# Editing a minibinder against a putative bacterial iron-only hydrogenase system regulator

Target sequence: MNNRIGVVGIVIEDSQQVDKINDILHVHAGVIAGRMGIPHPNGRDVNVISIVVDGTTDDIGSLTGKLGVLNGVSVKSALSKKTY

Starting binder: SDAAEIAKRKSPGPKNKEEAEADVRYFRRILRRVRPNLDDKELEEELRELLRLAYKVLAEFAQ

All structures and binding outcomes here are computed predictions, not experimental measurements.

## The binder's helices

Q: The starting binder is the first working design, which gives way only to a variant that ranks higher. How does V57A, in helix 3, compare?

A: It ranks lower. Binder V57 rests against target V7, K76, S77 and A78, whereas alanine reaches only V7. Binder A54 and E60 also lose contacts. The smaller side chain probably leaves this patch underfilled.

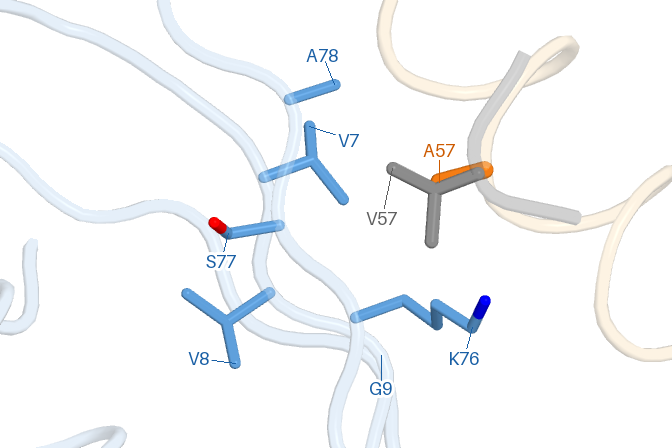
V57A, with the old side chain gray, the new one orange, and target residues including V7, K76 and A78 blue. Here and below, any dashes link polar atoms that lie close in one sampled model; the text follows the consensus of the predictions, so the two can differ.

Q: What does V57R do at the same position?

A: The variant is far less likely to bind, by the model, and cannot be placed reliably on the target. A long, charged arginine plausibly fits badly where compact, nonpolar valine sits.

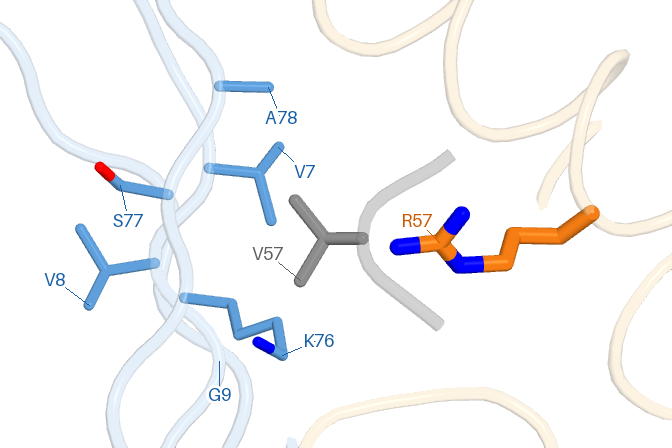
V57R laid onto the working design's pose, near target V7, K76 and A78.

Q: How does I30F, in helix 2, fare?

A: It ranks lower. Isoleucine contacts target A33 and V52; phenylalanine meets G34, M36 and V52. The binder moves, gaining contacts with target P39 and H40 but losing others, including the salt bridge from binder E46 to target K82. Making room for the ring may cause that movement.

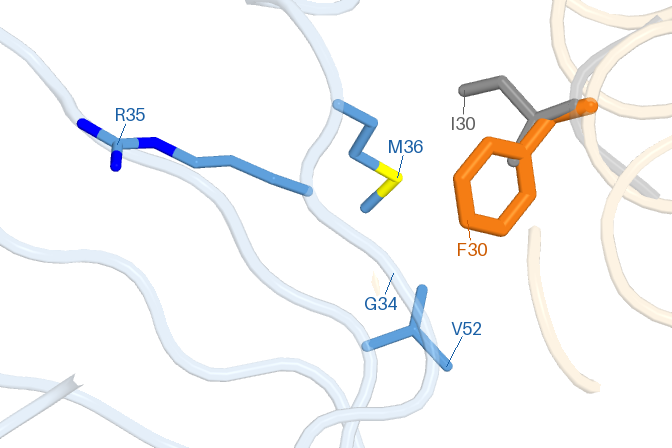
I30F near target G34, M36 and V52, with the old binder laid onto the new pose.

Q: What follows from A3E, in helix 1?

A: The ranking is essentially unchanged, so A3 stays. Alanine only grazes target R35, and glutamate finds no lasting partner, so there seems little to gain or lose.

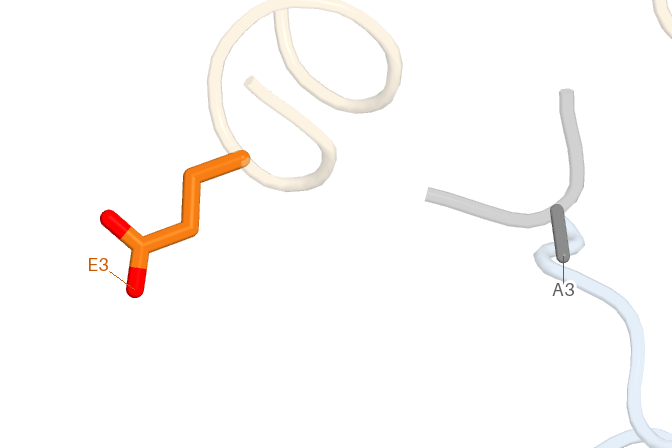
A3E, with the old binder laid onto the new pose and no target residue close enough to draw.

## The far end of helix 3

Q: How does F61Y compare with the working design?

A: It ranks lower. Both rings lie against target G9, V11 and K76, and tyrosine adds hydrogen bonds to the G9 and K76 backbone. Meanwhile, binder A54 loses target V7. The new bonds may not repay the cost of taking a hydroxyl out of water.

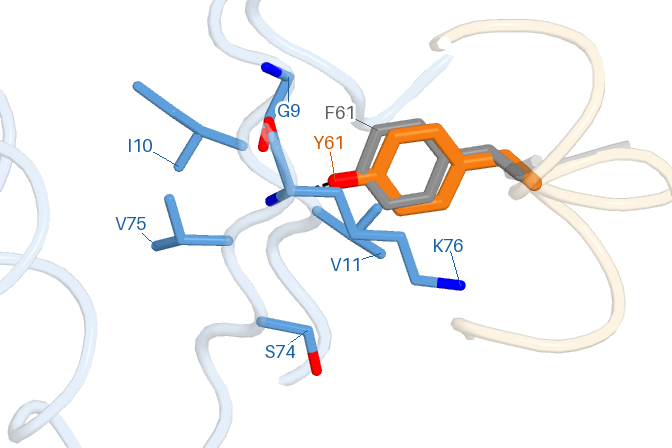
F61Y beside target G9, V11 and K76.

Q: What is the effect of A54G?

A: The model finds it about as likely to bind, and it is not kept. Alanine's contact with target V7 fades to a light touch, suggesting that its methyl group contributes little.

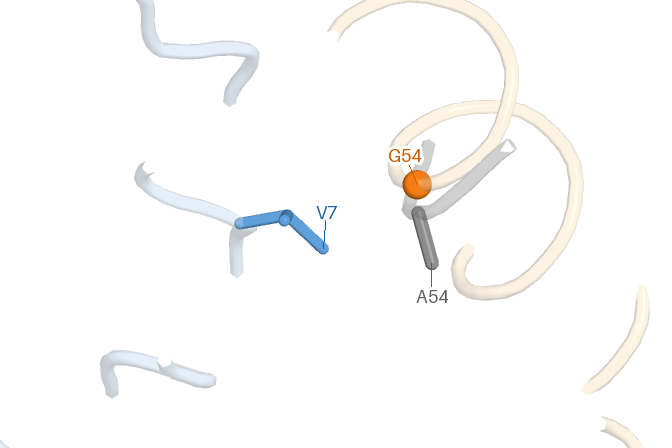
A54G beside target V7.

Q: And what is the effect of A54Y?

A: This variant ranks higher and becomes the working design. Tyrosine retains target V7 and also reaches M36. Its broad ring probably covers nonpolar surface that neither alanine nor glycine can.

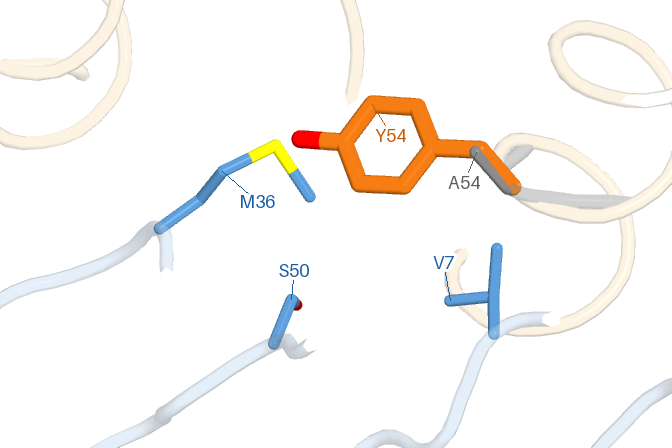
A54Y among target V7, M36 and S50.

## Helix 2, the loop and neighbouring helices

Q: Where does Y26F, in helix 2, rank?

A: Higher, and the edit is carried forward. Tyrosine hydrogen-bonds to the backbone of target R35 and touches M36; phenylalanine gives up the bond and lies against both. Binder A3 also gains a backbone hydrogen bond to target E13. A plain ring appears to suit this surface better.

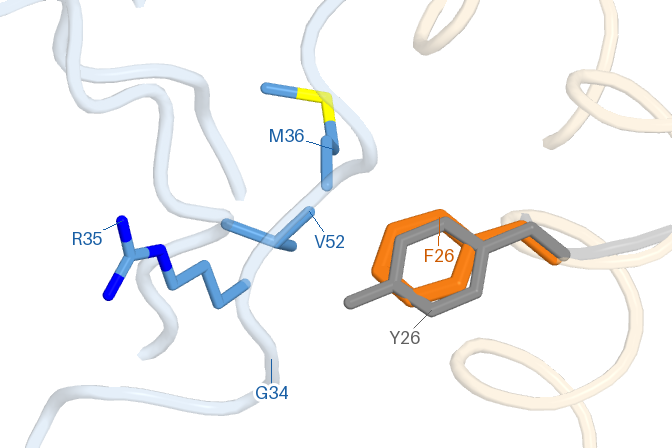
Y26F beside target G34, R35, M36 and V52.

Q: What comes of D2N/L38K/E46Q, in helix 1, the loop and helix 3?

A: Binding becomes less likely, by the model. Binder position 2 loses target E13, and position 38 loses its faint contact with target Y84. Binder Q46 touches Y84 without glutamate's hydrogen bond, and binder R35 leaves that ring. A looser hold on Y84 may matter, but no edit is isolated.

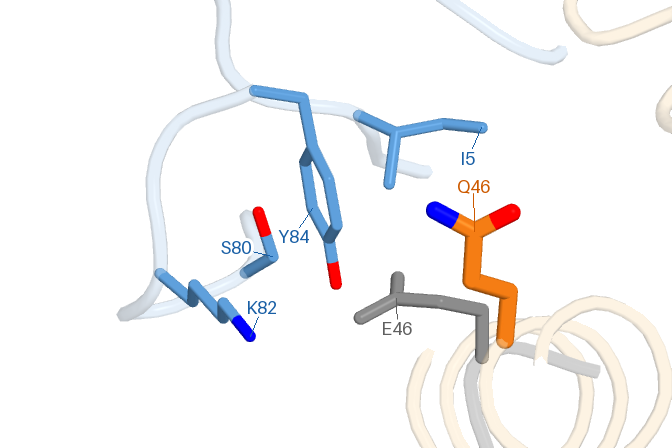
E46Q near target I5, S80, K82 and Y84.

Q: How does A3L/L38R/L50I, across the same segments, fare?

A: It ranks far lower, with no dependable placement. In the working design, binder A3 sits against target V11 and E13, binder L38 brushes target Y84, and binder L50 covers target I5, G6 and V52. Added bulk or altered branching could disturb these fits, but there are no new contacts to tell.

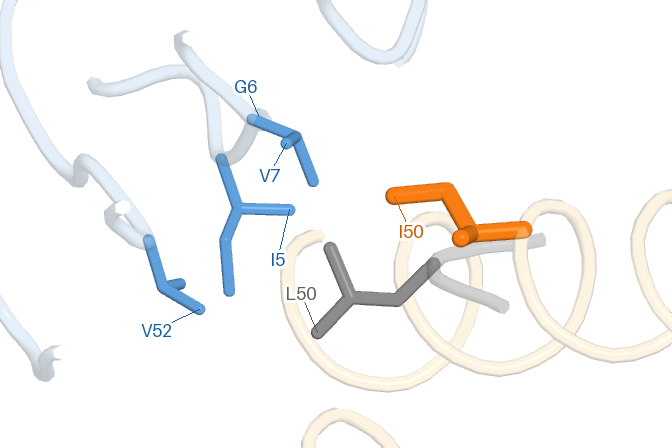
L50I laid onto the working design's pose, near target I5, G6 and V52.

Q: What happens with A3Q/F26E/F61E, one edit in each helix?

A: The model makes it far less likely to bind. Binder position 3 loses target V11 and E13, position 26 loses target R35, and position 61 loses target S74 and V75. Swapping interface rings for charges probably sacrifices nonpolar packing, though the edits' shares are unknown.

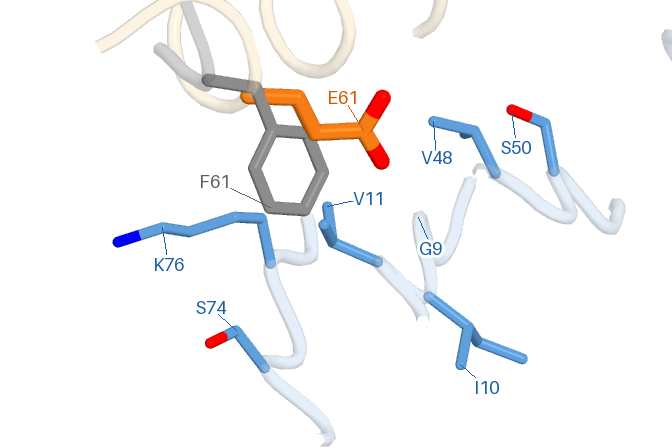
F61E near target G9, V11, S74 and K76.

## Helix 3 and the loop before it

Q: How does L53F, in helix 3, compare?

A: It ranks far lower. Phenylalanine keeps leucine's contacts with target A78, L79 and S80 and adds V7. However, the binder shifts: its V57 loses target A78, and its A3 loses the bond to target E13. The rigid ring seems to fit at other residues' expense.

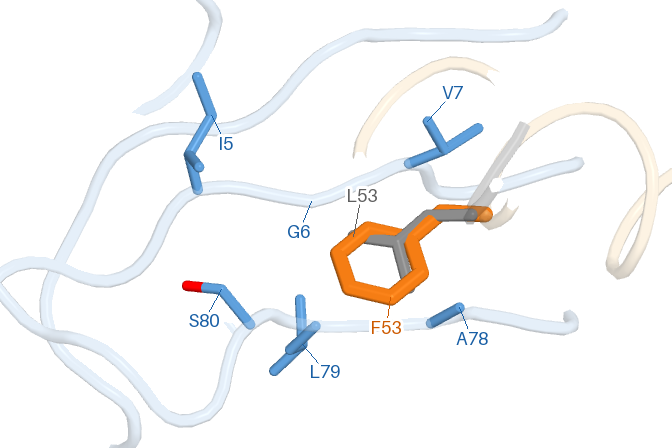
L53F beside target V7, A78, L79 and S80.

Q: What does I6L/K10L/R35L, in helix 1 and the loop, do?

A: It is more likely to bind, by the model, and all three edits join the working design. Binder L35 gives up arginine's salt bridge to target D54, keeps target Y84 and adds I5. Binder L6 and L10 lose a contact with target N47 and a marginal one with V48, respectively. Binder L50 leaves target I5, and binder L53 leaves target S80. Nonpolar packing by L35 is a plausible explanation, but it is not tested alone.

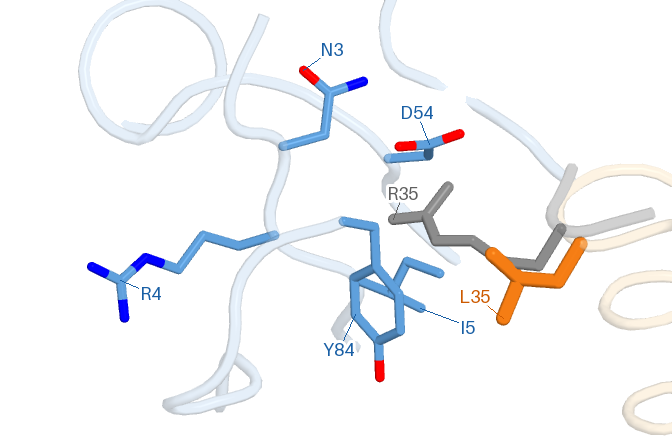
R35L among target I5, D54 and Y84.

Q: Where does E46D/K56A/F61W, all in helix 3, rank?

A: Far lower. Binder D46 preserves the links to target K82 and Y84, and binder W61 keeps phenylalanine's partners. Binder position 56 loses a glancing contact with target A78, and binder V57 loses target K76. Tryptophan may crowd its site, or aspartate may reach less comfortably, but the contacts hardly explain so large a drop.

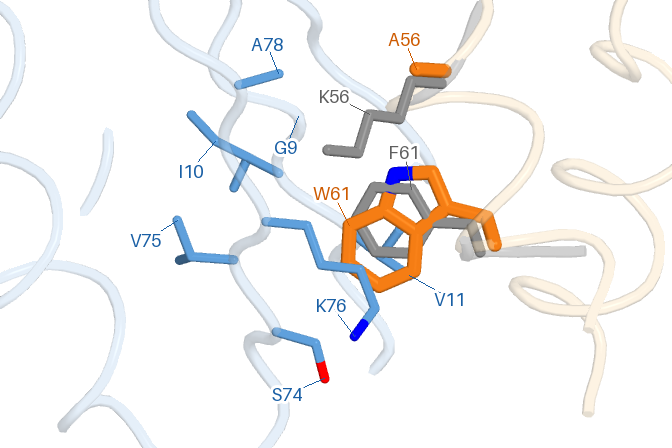
F61W and K56A with target G9, V11, K76 and A78.

Q: What does K56A do alone?

A: It ranks about level and is not kept. Losing lysine's faint touch on target A78 seems harmless, which points to E46D, F61W or the combination of edits in the previous variant.

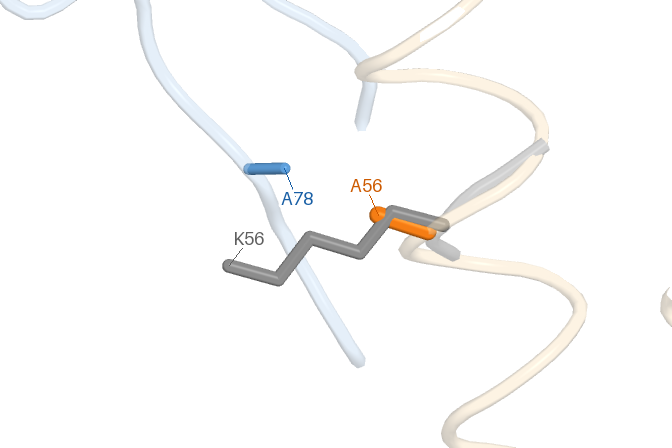
K56A beside target A78.

## Across helices 2 and 3

Q: How does F26V/Y54A/V57I fare?

A: The variant ranks lower. Binder F26 covers target G34, R35, M36 and V52, while valine only skims R35 and M36. Binder A54 retains target V7 and adds M36, and binder I57 keeps valine's partners. The binder resettles, gaining target I38, P39 and H40 but losing the salt bridge to K82. The missing rings may be responsible, though the edits are entangled.

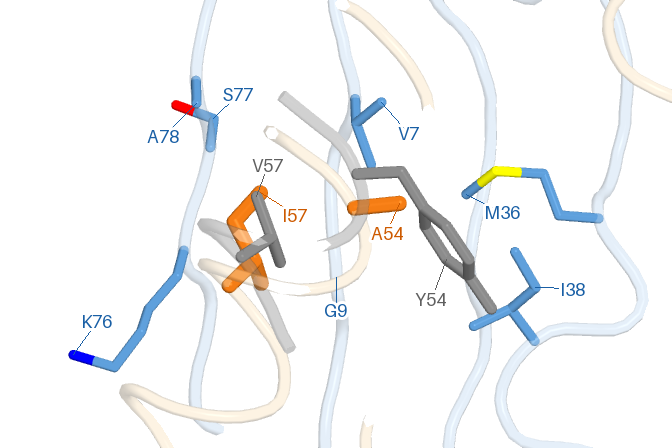
V57I and Y54A with target V7, M36, K76 and A78.

Q: What is the result of L35A/E46L/V57I?

A: Binding is far less likely, by the model. Binder A35 no longer reaches target I5 or Y84. Binder L46 still touches Y84 but can neither hydrogen-bond to it nor pair with target K82. Since binder I57 keeps its contacts, the other two edits are the likelier causes, without being proven so.

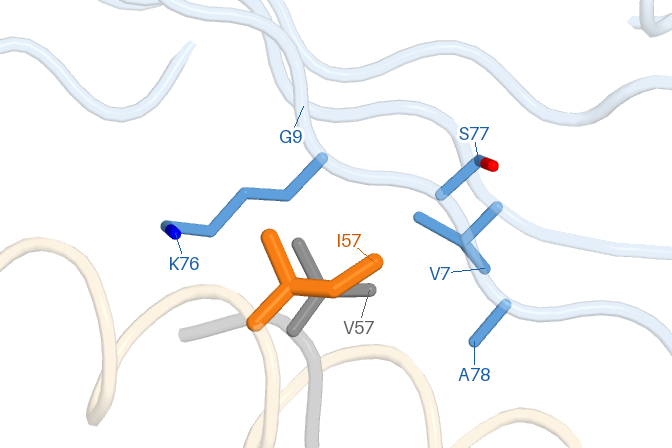
V57I beside target V7, K76, S77 and A78.

Q: How does F27W/R33H/L53M compare?

A: It ranks far lower and docks differently. Binder position 27 moves from target V52 to V7, K76, S77 and A78, the patch otherwise held by binder V57. Binder H33 lacks arginine's hydrogen bond to the target A33 backbone, and binder M53 comes away from target A78 and L79. The rearrangement cannot be pinned on one edit.

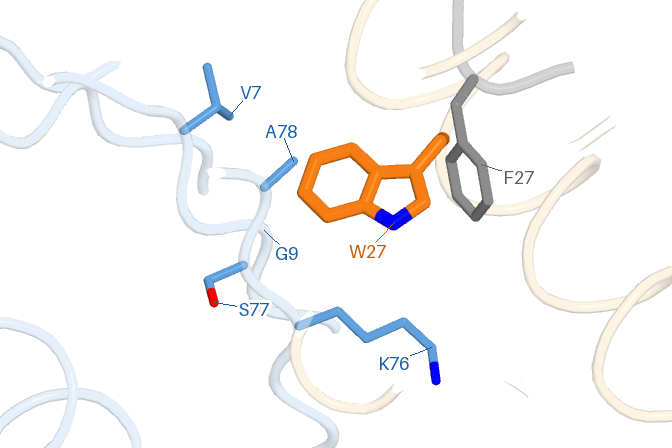
F27W near target V7, K76 and A78, with the old binder laid onto the new pose.

Q: What does Y54A do alone?

A: It ranks far lower. Both side chains touch target V7, while binder L50 loses target G6 and binder L53 gains target S80. These small changes do not explain the size of the fall, though it agrees with the earlier gain from tyrosine. The same edit within F26V/Y54A/V57I accompanies a smaller drop, so effects apparently do not simply add.

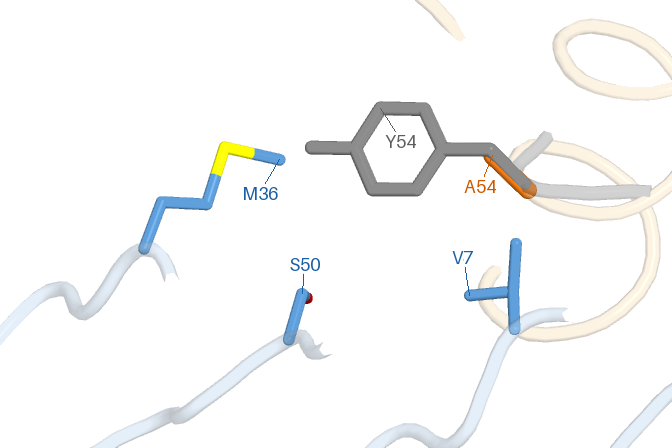
Y54A among target V7, M36 and S50.

## The whole interface

The best design carries I6L/K10L/Y26F/R35L/A54Y. It ranks far higher than the start, and its interface is predicted with confidence.

Final binder: SDAAELAKRLSPGPKNKEEAEADVRFFRRILRRVLPNLDDKELEEELRELLRLYYKVLAEFAQ

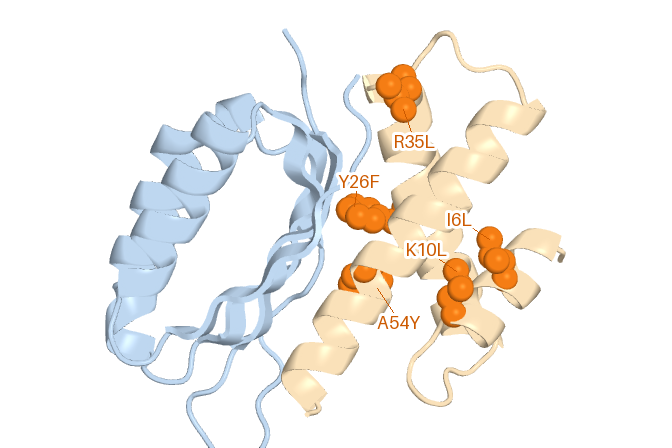
The final complex, with the target pale blue, the binder pale orange and side chains that differ from the start as orange spheres.

The predictions favor closely sized, mostly nonpolar side chains across the target's strands. Single edits support binder F26 over target G34 to M36 and V52, and binder Y54 over target V7. They also favor keeping binder I30 against target A33 and V52, binder L53 against target A78 and L79, binder V57 between target V7 and K76 to A78, and binder F61 by target G9 and V11.

Near the target's tail, they favor binder L35 against target I5 and Y84, and binder E46 bonding to target K82 and Y84, although this evidence comes only from combined edits.

They disfavor phenylalanine at binder positions 30 and 53, alanine or arginine at 57, loss of the ring at 54, and a hydroxyl on the rings at 26 and 61. On this modelled surface, fit appears to matter more than an extra contact or hydrogen bond.